# Interface chemistry of a minibinder for adenylate kinase

The target was adenylate kinase from Planctomycetales, an enzyme that interconverts adenine nucleotides. Its site combined a hydrophobic patch, built largely from helices, with a polar region rich in arginine and lysine. All structures and binding outcomes described here were predicted by computation, and none came from an assay.

Target sequence: MRLVLVGPPGAGKGTQSEWIADRLSIPHLSTGEMLRIAVSEGTELGKLVGERLARGELVPDPLVVDLVDERLKQPDCVGGFLLDGFPRTVEQAKMLHAILEKRKLKLDLVLQIIVDAKVLTERLLHRGRVDDTVETIENRFWVYQTETMTLLEFYREQQILRTIDGDGTRDEIANRIRSTISNFSSTNIN

Starting minibinder, 66 residues: RRKGFEQYLAFLGPDVEDDELDALRAAESFTDEEARDPEVVAARIASFSPKRQKRIRQLLAIFFPN

The predicted pose of the binder on its target:
Amino acid sequence: MRLVLVGPPGAGKGTQSEWIADRLSIPHLSTGEMLRIAVSEGTELGKLVGERLARGELVPDPLVVDLVDERLKQPDCVGGFLLDGFPRTVEQAKMLHAILEKRKLKLDLVLQIIVDAKVLTERLLHRGRVDDTVETIENRFWVYQTETMTLLEFYREQQILRTIDGDGTRDEIANRIRSTISNFSSTNIN
Amino acid sequence: RRKGFEQYLAFLGPDVEDDELDALRAAESFTDEEARDPEVVAARIASFSPKRQKRIRQLLAIFFPN
Repeated sequence: MRLVLVGPPGAGKGTQSEWIADRLSIPHLSTGEMLRIAVSEGTELGKLVGERLARGELVPDPLVVDLVDERLKQPDCVGGFLLDGFPRTVEQAKMLHAILEKRKLKLDLVLQIIVDAKVLTERLLHRGRVDDTVETIENRFWVYQTETMTLLEFYREQQILRTIDGDGTRDEIANRIRSTISNFSSTNIN
Repeated sequence: RRKGFEQYLAFLGPDVEDDELDALRAAESFTDEEARDPEVVAARIASFSPKRQKRIRQLLAIFFPN
């Protein structure tokens, strides 16, 4: 099963991603981890992207997608994968579609965790991170919403978007995700 | 180098999780001299989990090459 997880900062996306990946026996793929691994393994792409970042240069979408493509070619991705933090834009989503289509694959499900801004703000302030102020938290949330709005419309139009209420305990959210995946698998055989 | 950390944060995106941010902030706190001394690195990260230690070392390799 090939999934994307989308959620705002503070939604508990990392914990849910690990649980989902373990249950489905698929790798959890984050952009940070993919880069760190590519650099440590000494791939040409890892060196290129790492050097650009170290110089303070922007990493353009084609290089991000190339990094993802390199990772998806690995044997552990044959049974599927869970992408976390990518795609973030419609352009990245279209590029992801293109690399999957070359292999006669498609994305199966996009899970969106929804959390009220007030709940997120309270959750993030409660953790006590030094640089977390109401202003910085609200700015991160606003940037997230701005970036993801058209992305989510893109996936909704393909009828693969499912929303998850992210208010509650980690176990409550996990149960909602489990039910959503089970219902999707039952109605979409193949 | 400070621009590098800013670009890495932008690369991670606004939905970055705490574990990623914590490792990035730890790596950012190193000076060039500290990052290039294996004994200093080991001492500074010893209290972190093995997973976080690995992430910090990977980030140091990116931002303090050699």

In the starting model, binder helix 1 laid Y8 and F11 against target L35 and L53. The following loop and helix 2 presented acidic side chains to target K13, R36, R127 and R129, while helix 5 ran across target R36 and V39. Each mutant was made from, and compared with, the best design so far, termed the current lead.

## Helix 1 and the adjoining loop

The D15K/I62V mutant appeared to be a large step backward in predicted binding. In the starting design, binder D15 formed a salt bridge with target K13, and binder I62 rested on target V39 and G50. The mutant could not be placed reliably, so its contacts were unknown. Repulsion between the two lysines was a plausible cause, although neither edit was tested alone.

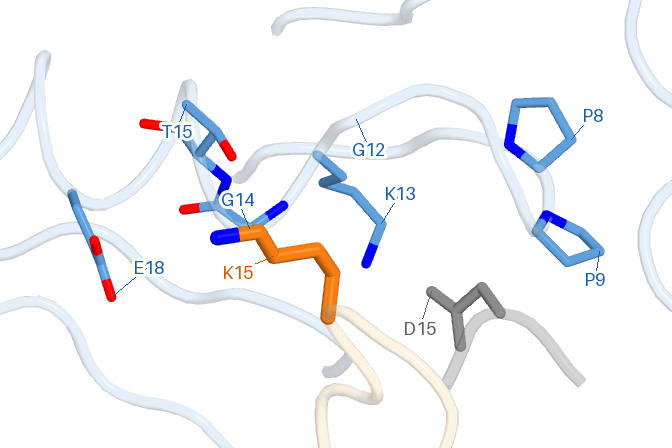
D15K overlaid on the earlier pose near target K13, G14 and T15, with the old side chain gray, the new one orange and target residues blue. Dashes in these pictures mark polar contacts in a single prediction; some don't hold up in repeat predictions, and the text doesn't count them.

For modelled binding to the target, Y8P was severely harmful. Binder Y8 had packed against target L35 and L53 and hydrogen-bonded to R36, whereas the mutant had no dependable binding geometry. Proline lacks both the aromatic ring and a backbone hydrogen-bond donor, so it may have disturbed helix 1 as well as its packing.

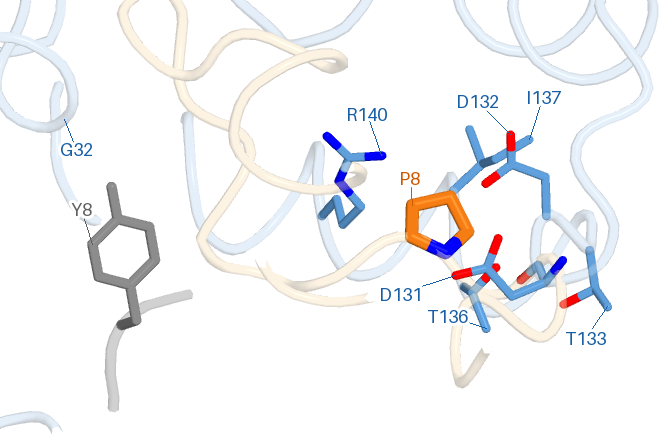
Y8P overlaid on the earlier pose, with target G32, D131, T136 and R140.

On evaluation, the L12Y mutant was predicted to bind more weakly than the current lead. Binder L12 only grazed target T31, G32 and R88, while the tyrosine packed against L35 and V59 and hydrogen-bonded to the backbones of G32 and V59. However, binder Y8 and F11 both lost contact with target L53, suggesting that the large ring gained its contacts at its neighbours' expense.

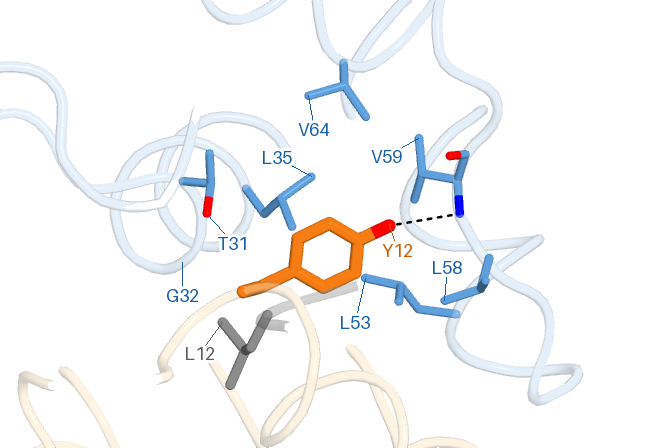
L12Y with target T31, G32, L35, L53 and V59.

In this binder, Q7A/L12H did not appreciably alter computed binding. The alanine kept the glutamine's contact with target G56 but lost E57, and H12 made a backbone hydrogen bond to target R88, which the leucine had only brushed. Small gains and losses may have cancelled, and neither edit was retained.

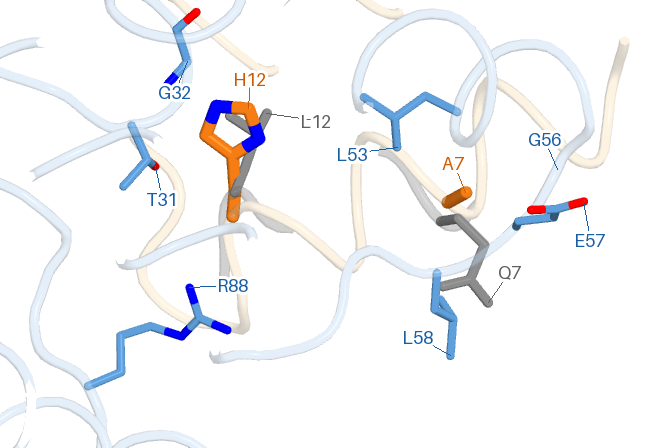
Q7A/L12H with target T31, G32, G56, E57 and R88.

The F11T mutant looked essentially neutral in the predictions. Threonine gave up the ring's packing against target T31, L35, L53 and V64 but preserved the backbone hydrogen bond to R88. Binder L12 settled against target T31 and G32, which may have compensated. The starting design remained the current lead.

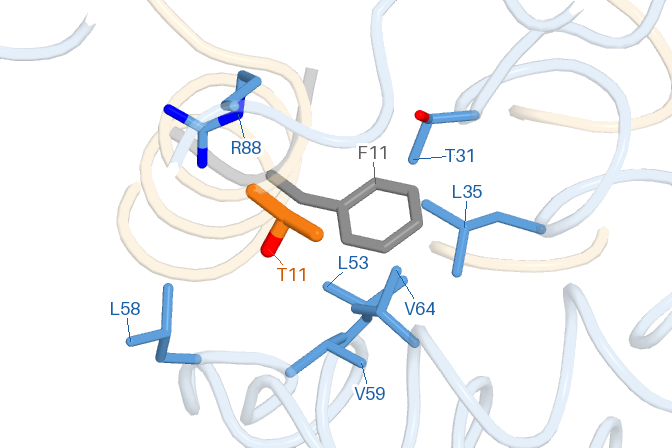
F11T with target T31, L35, L53, V64 and R88.

## The loop and helix 2

For predicted binding, E17D/L21E was beneficial. Binder L21 had scarcely reached target R140, whereas E21 formed salt bridges with both R129 and R140, and binder D18 gained a backbone hydrogen bond to target R129. Shortening binder E17 to aspartate removed most of its contact with target K13 and G14. Placing a carboxylate between two arginines was a plausible explanation, but the edits were not separated, and both were carried forward.

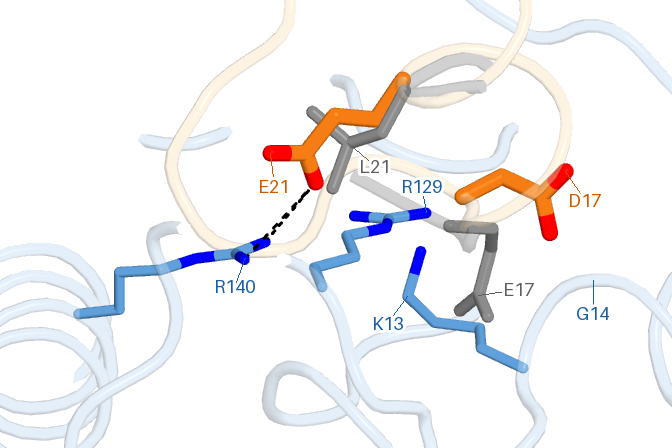
E17D/L21E with target K13, G14, R129 and R140.

## Helix 5 and the C-terminus

When L59I was evaluated, the mutant was expected to bind about as strongly as the current lead. Binder L59 had packed against target R36, which the isoleucine only skimmed. That loosening apparently cost little in this background, and leucine was kept.

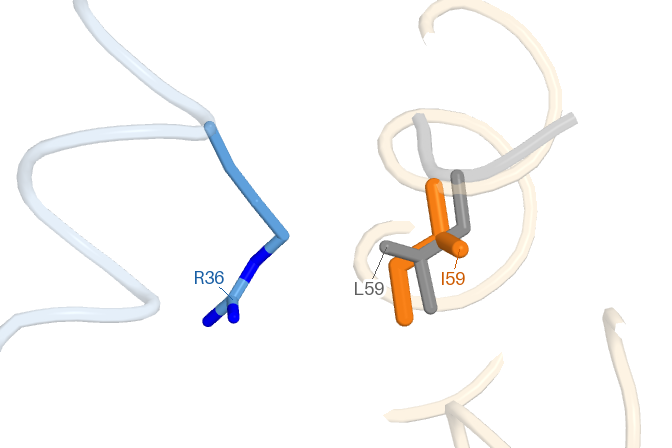
L59I beside target R36.

In the same binder, L59F reduced predicted binding. Phenylalanine lay against target R36 just as leucine had, so the contacts did not explain the decline. The rigid, bulkier ring may have fitted less comfortably there.

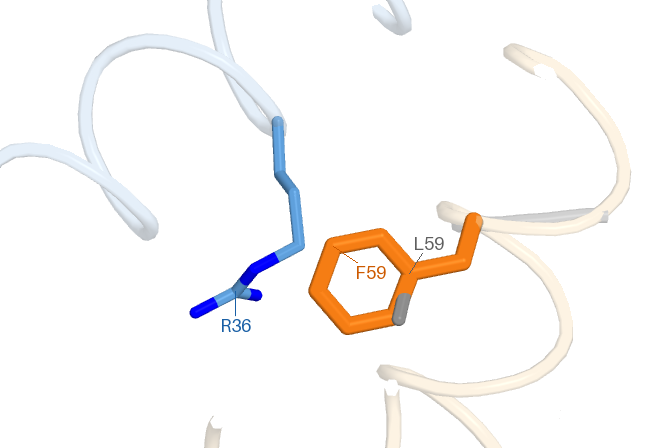
L59F beside target R36.

The F63L mutant emerged as an improvement in modelled binding and became the current lead. Binder F63 had touched target A54, while L63 made no persistent contact with the target. The neighbouring binder residue I62, however, gained packing against target R36. Removing the ring may therefore have let helix 5 seat more favourably.

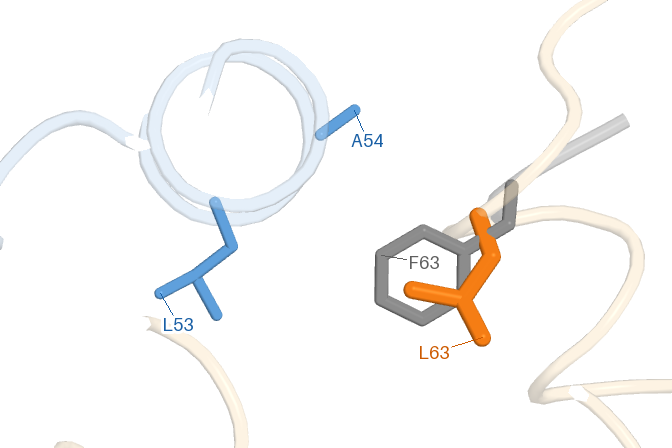
F63L with target L53 and A54.

Repeated in the binder now carrying L63, L59I was beneficial for computed binding and was carried forward. This time isoleucine maintained the leucine's packing against target R36. Binder F11 lost contact with target L53, and binder I62 with target G50, so the contacts offered no clear reason for the gain. The contrast with the earlier neutral result suggested that the preferred shape at position 59 depended on position 63, about one helical turn away.

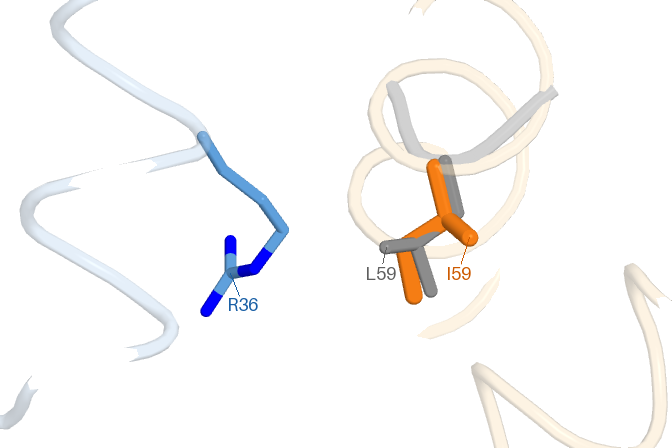
L59I and the neighbouring target residue R36.

Evaluation of N66Q gave a predicted affinity similar to that of the current lead. Neither amide side chain engaged the target steadily from the binder's C-terminus, and the edit was not kept.

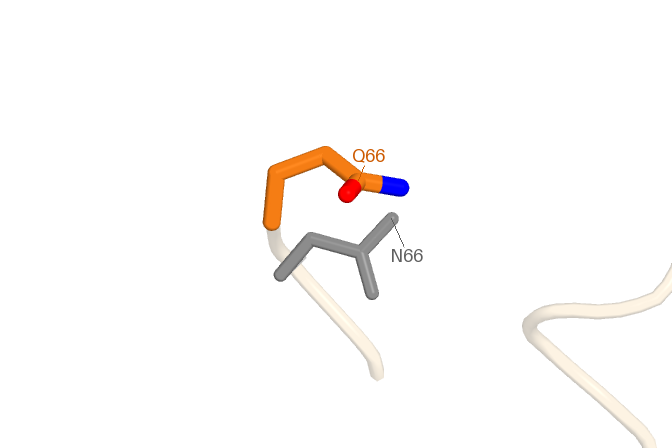
N66Q, with no target residue near enough to be drawn.

In this binder, I62T weakened modelled binding. Binder I62 had packed against target L35, R36, V39 and L53, whereas threonine kept V39, picked up G50 and lost the rest. Both side chains are β-branched, so the loss probably reflected threonine's smaller size and its polar hydroxyl on a largely nonpolar surface.

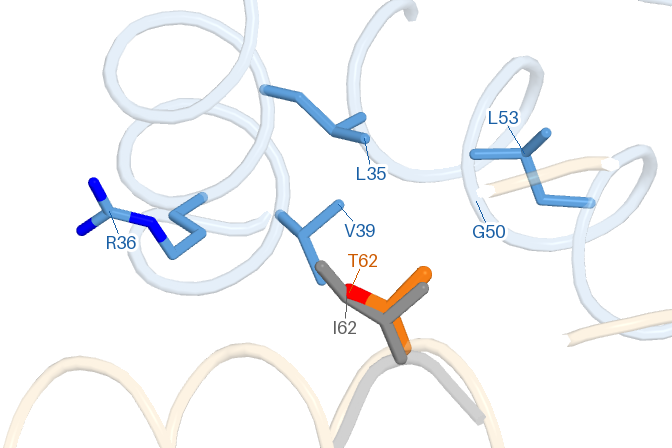
I62T with target L35, R36, V39, G50 and L53.

## Around the hydrophobic patch

The K3N mutant appeared to make no real difference to predicted binding and was set aside. Lysine and asparagine alike made only glancing contact with target G56, suggesting that the charge at this binder position mattered little.

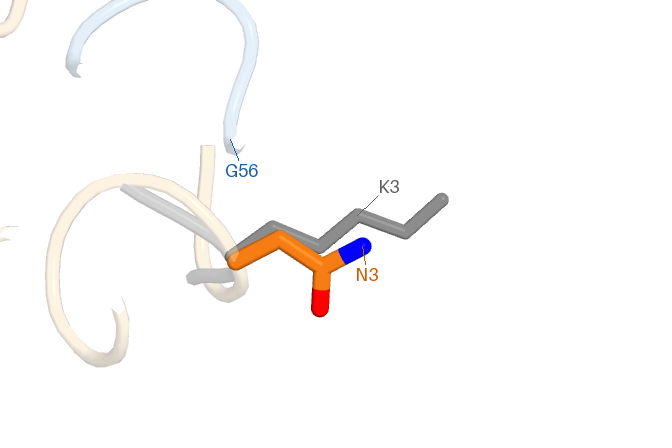
K3N beside target G56.

For computed binding, Q7A/R55I was inconsequential. Binder A7 lay against target L53 and G56, where the glutamine had met G56 and E57. Binder I55 preserved packing against target R36 while removing a positive charge close to it. Relieving that repulsion might have been expected to help, but the pair brought no net benefit and was not adopted.

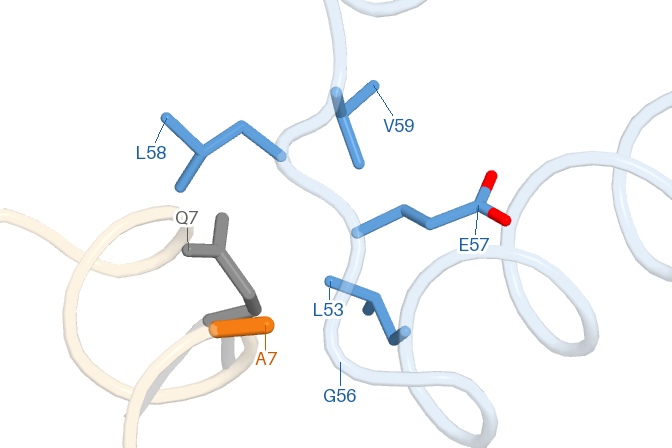
Q7A with target L53, G56, E57 and L58.

On evaluation, the P65L mutant was predicted to bind about as well as the current lead. Binder P65 had rested on target A54, while leucine found no lasting partner. This peripheral contact seemed dispensable, and proline stayed in place.

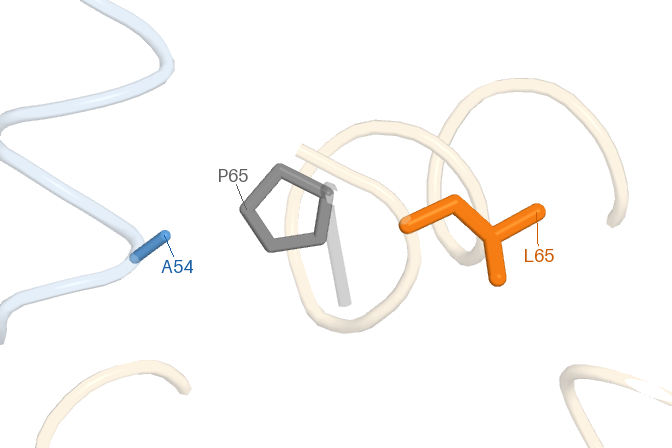
P65L beside target A54.

In this binder, Y8W lowered predicted affinity. Tryptophan packed against target L35 and L53 as tyrosine had, but binder I62 lost its contacts with target L35 and R36, and binder L12 lost a backbone hydrogen bond to target R88. Some contacts were gained elsewhere, yet the larger ring may have crowded the surface shared by helices 1 and 5. Tyrosine was retained.

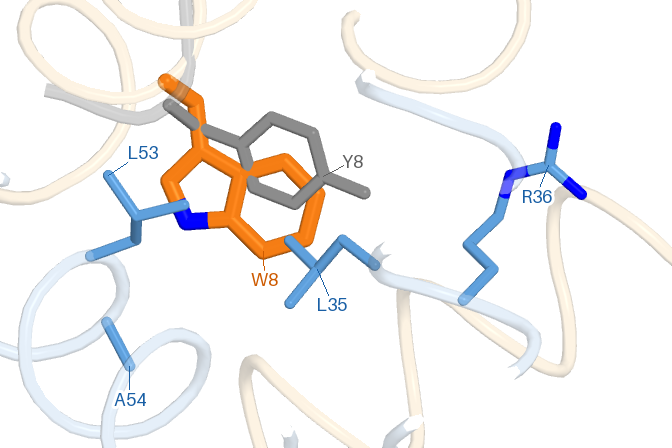
Y8W with target L35, R36, L53 and A54.

## The interface as a whole

The best design overall carried E17D/L21E/L59I/F63L. It had a confidently modelled interface and was predicted to bind far better than the starting minibinder.

Final sequence: RRKGFEQYLAFLGPDVDDDEEDALRAAESFTDEEARDPEVVAARIASFSPKRQKRIRQILAILFPN

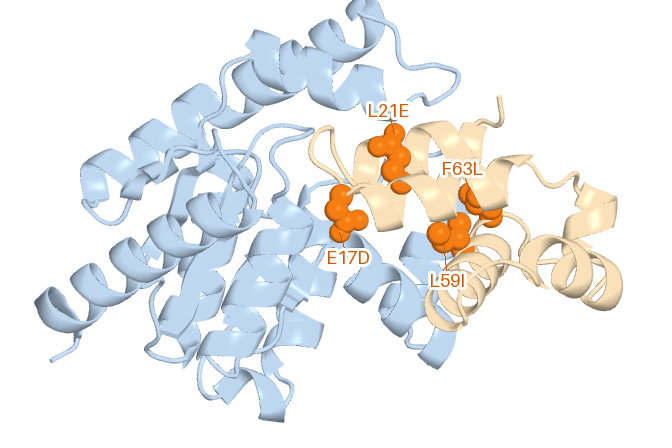
The final complex, with the target pale blue, the binder pale orange and side chains that differ from the start shown as orange spheres.

The predictions favoured a binder that met the target's basic region with acidic side chains. Binder D15 paired with target K13, binder E20 with target R36, and binder D18, E21 and D22 with the cluster of target R127, R129 and R140. Backbone hydrogen bonds from binder residues 10 to 12 to target R88 also held helix 1 in place. The support for acids at positions 15 and 21 came from paired edits, and the acids at 18, 20 and 22 were never varied.

On and around the hydrophobic patch, the predictions favoured fit over bulk: tyrosine at binder position 8, isoleucine at 62, and isoleucine at 59 once leucine occupied 63. Positions 3, 7, 55, 65 and 66 tolerated the substitutions tried, as did position 11 despite its extensive packing. The changes to avoid were proline or tryptophan at 8, tyrosine at 12, phenylalanine at 59 or 63, a small polar residue at 62 and, probably, a positive charge facing target K13.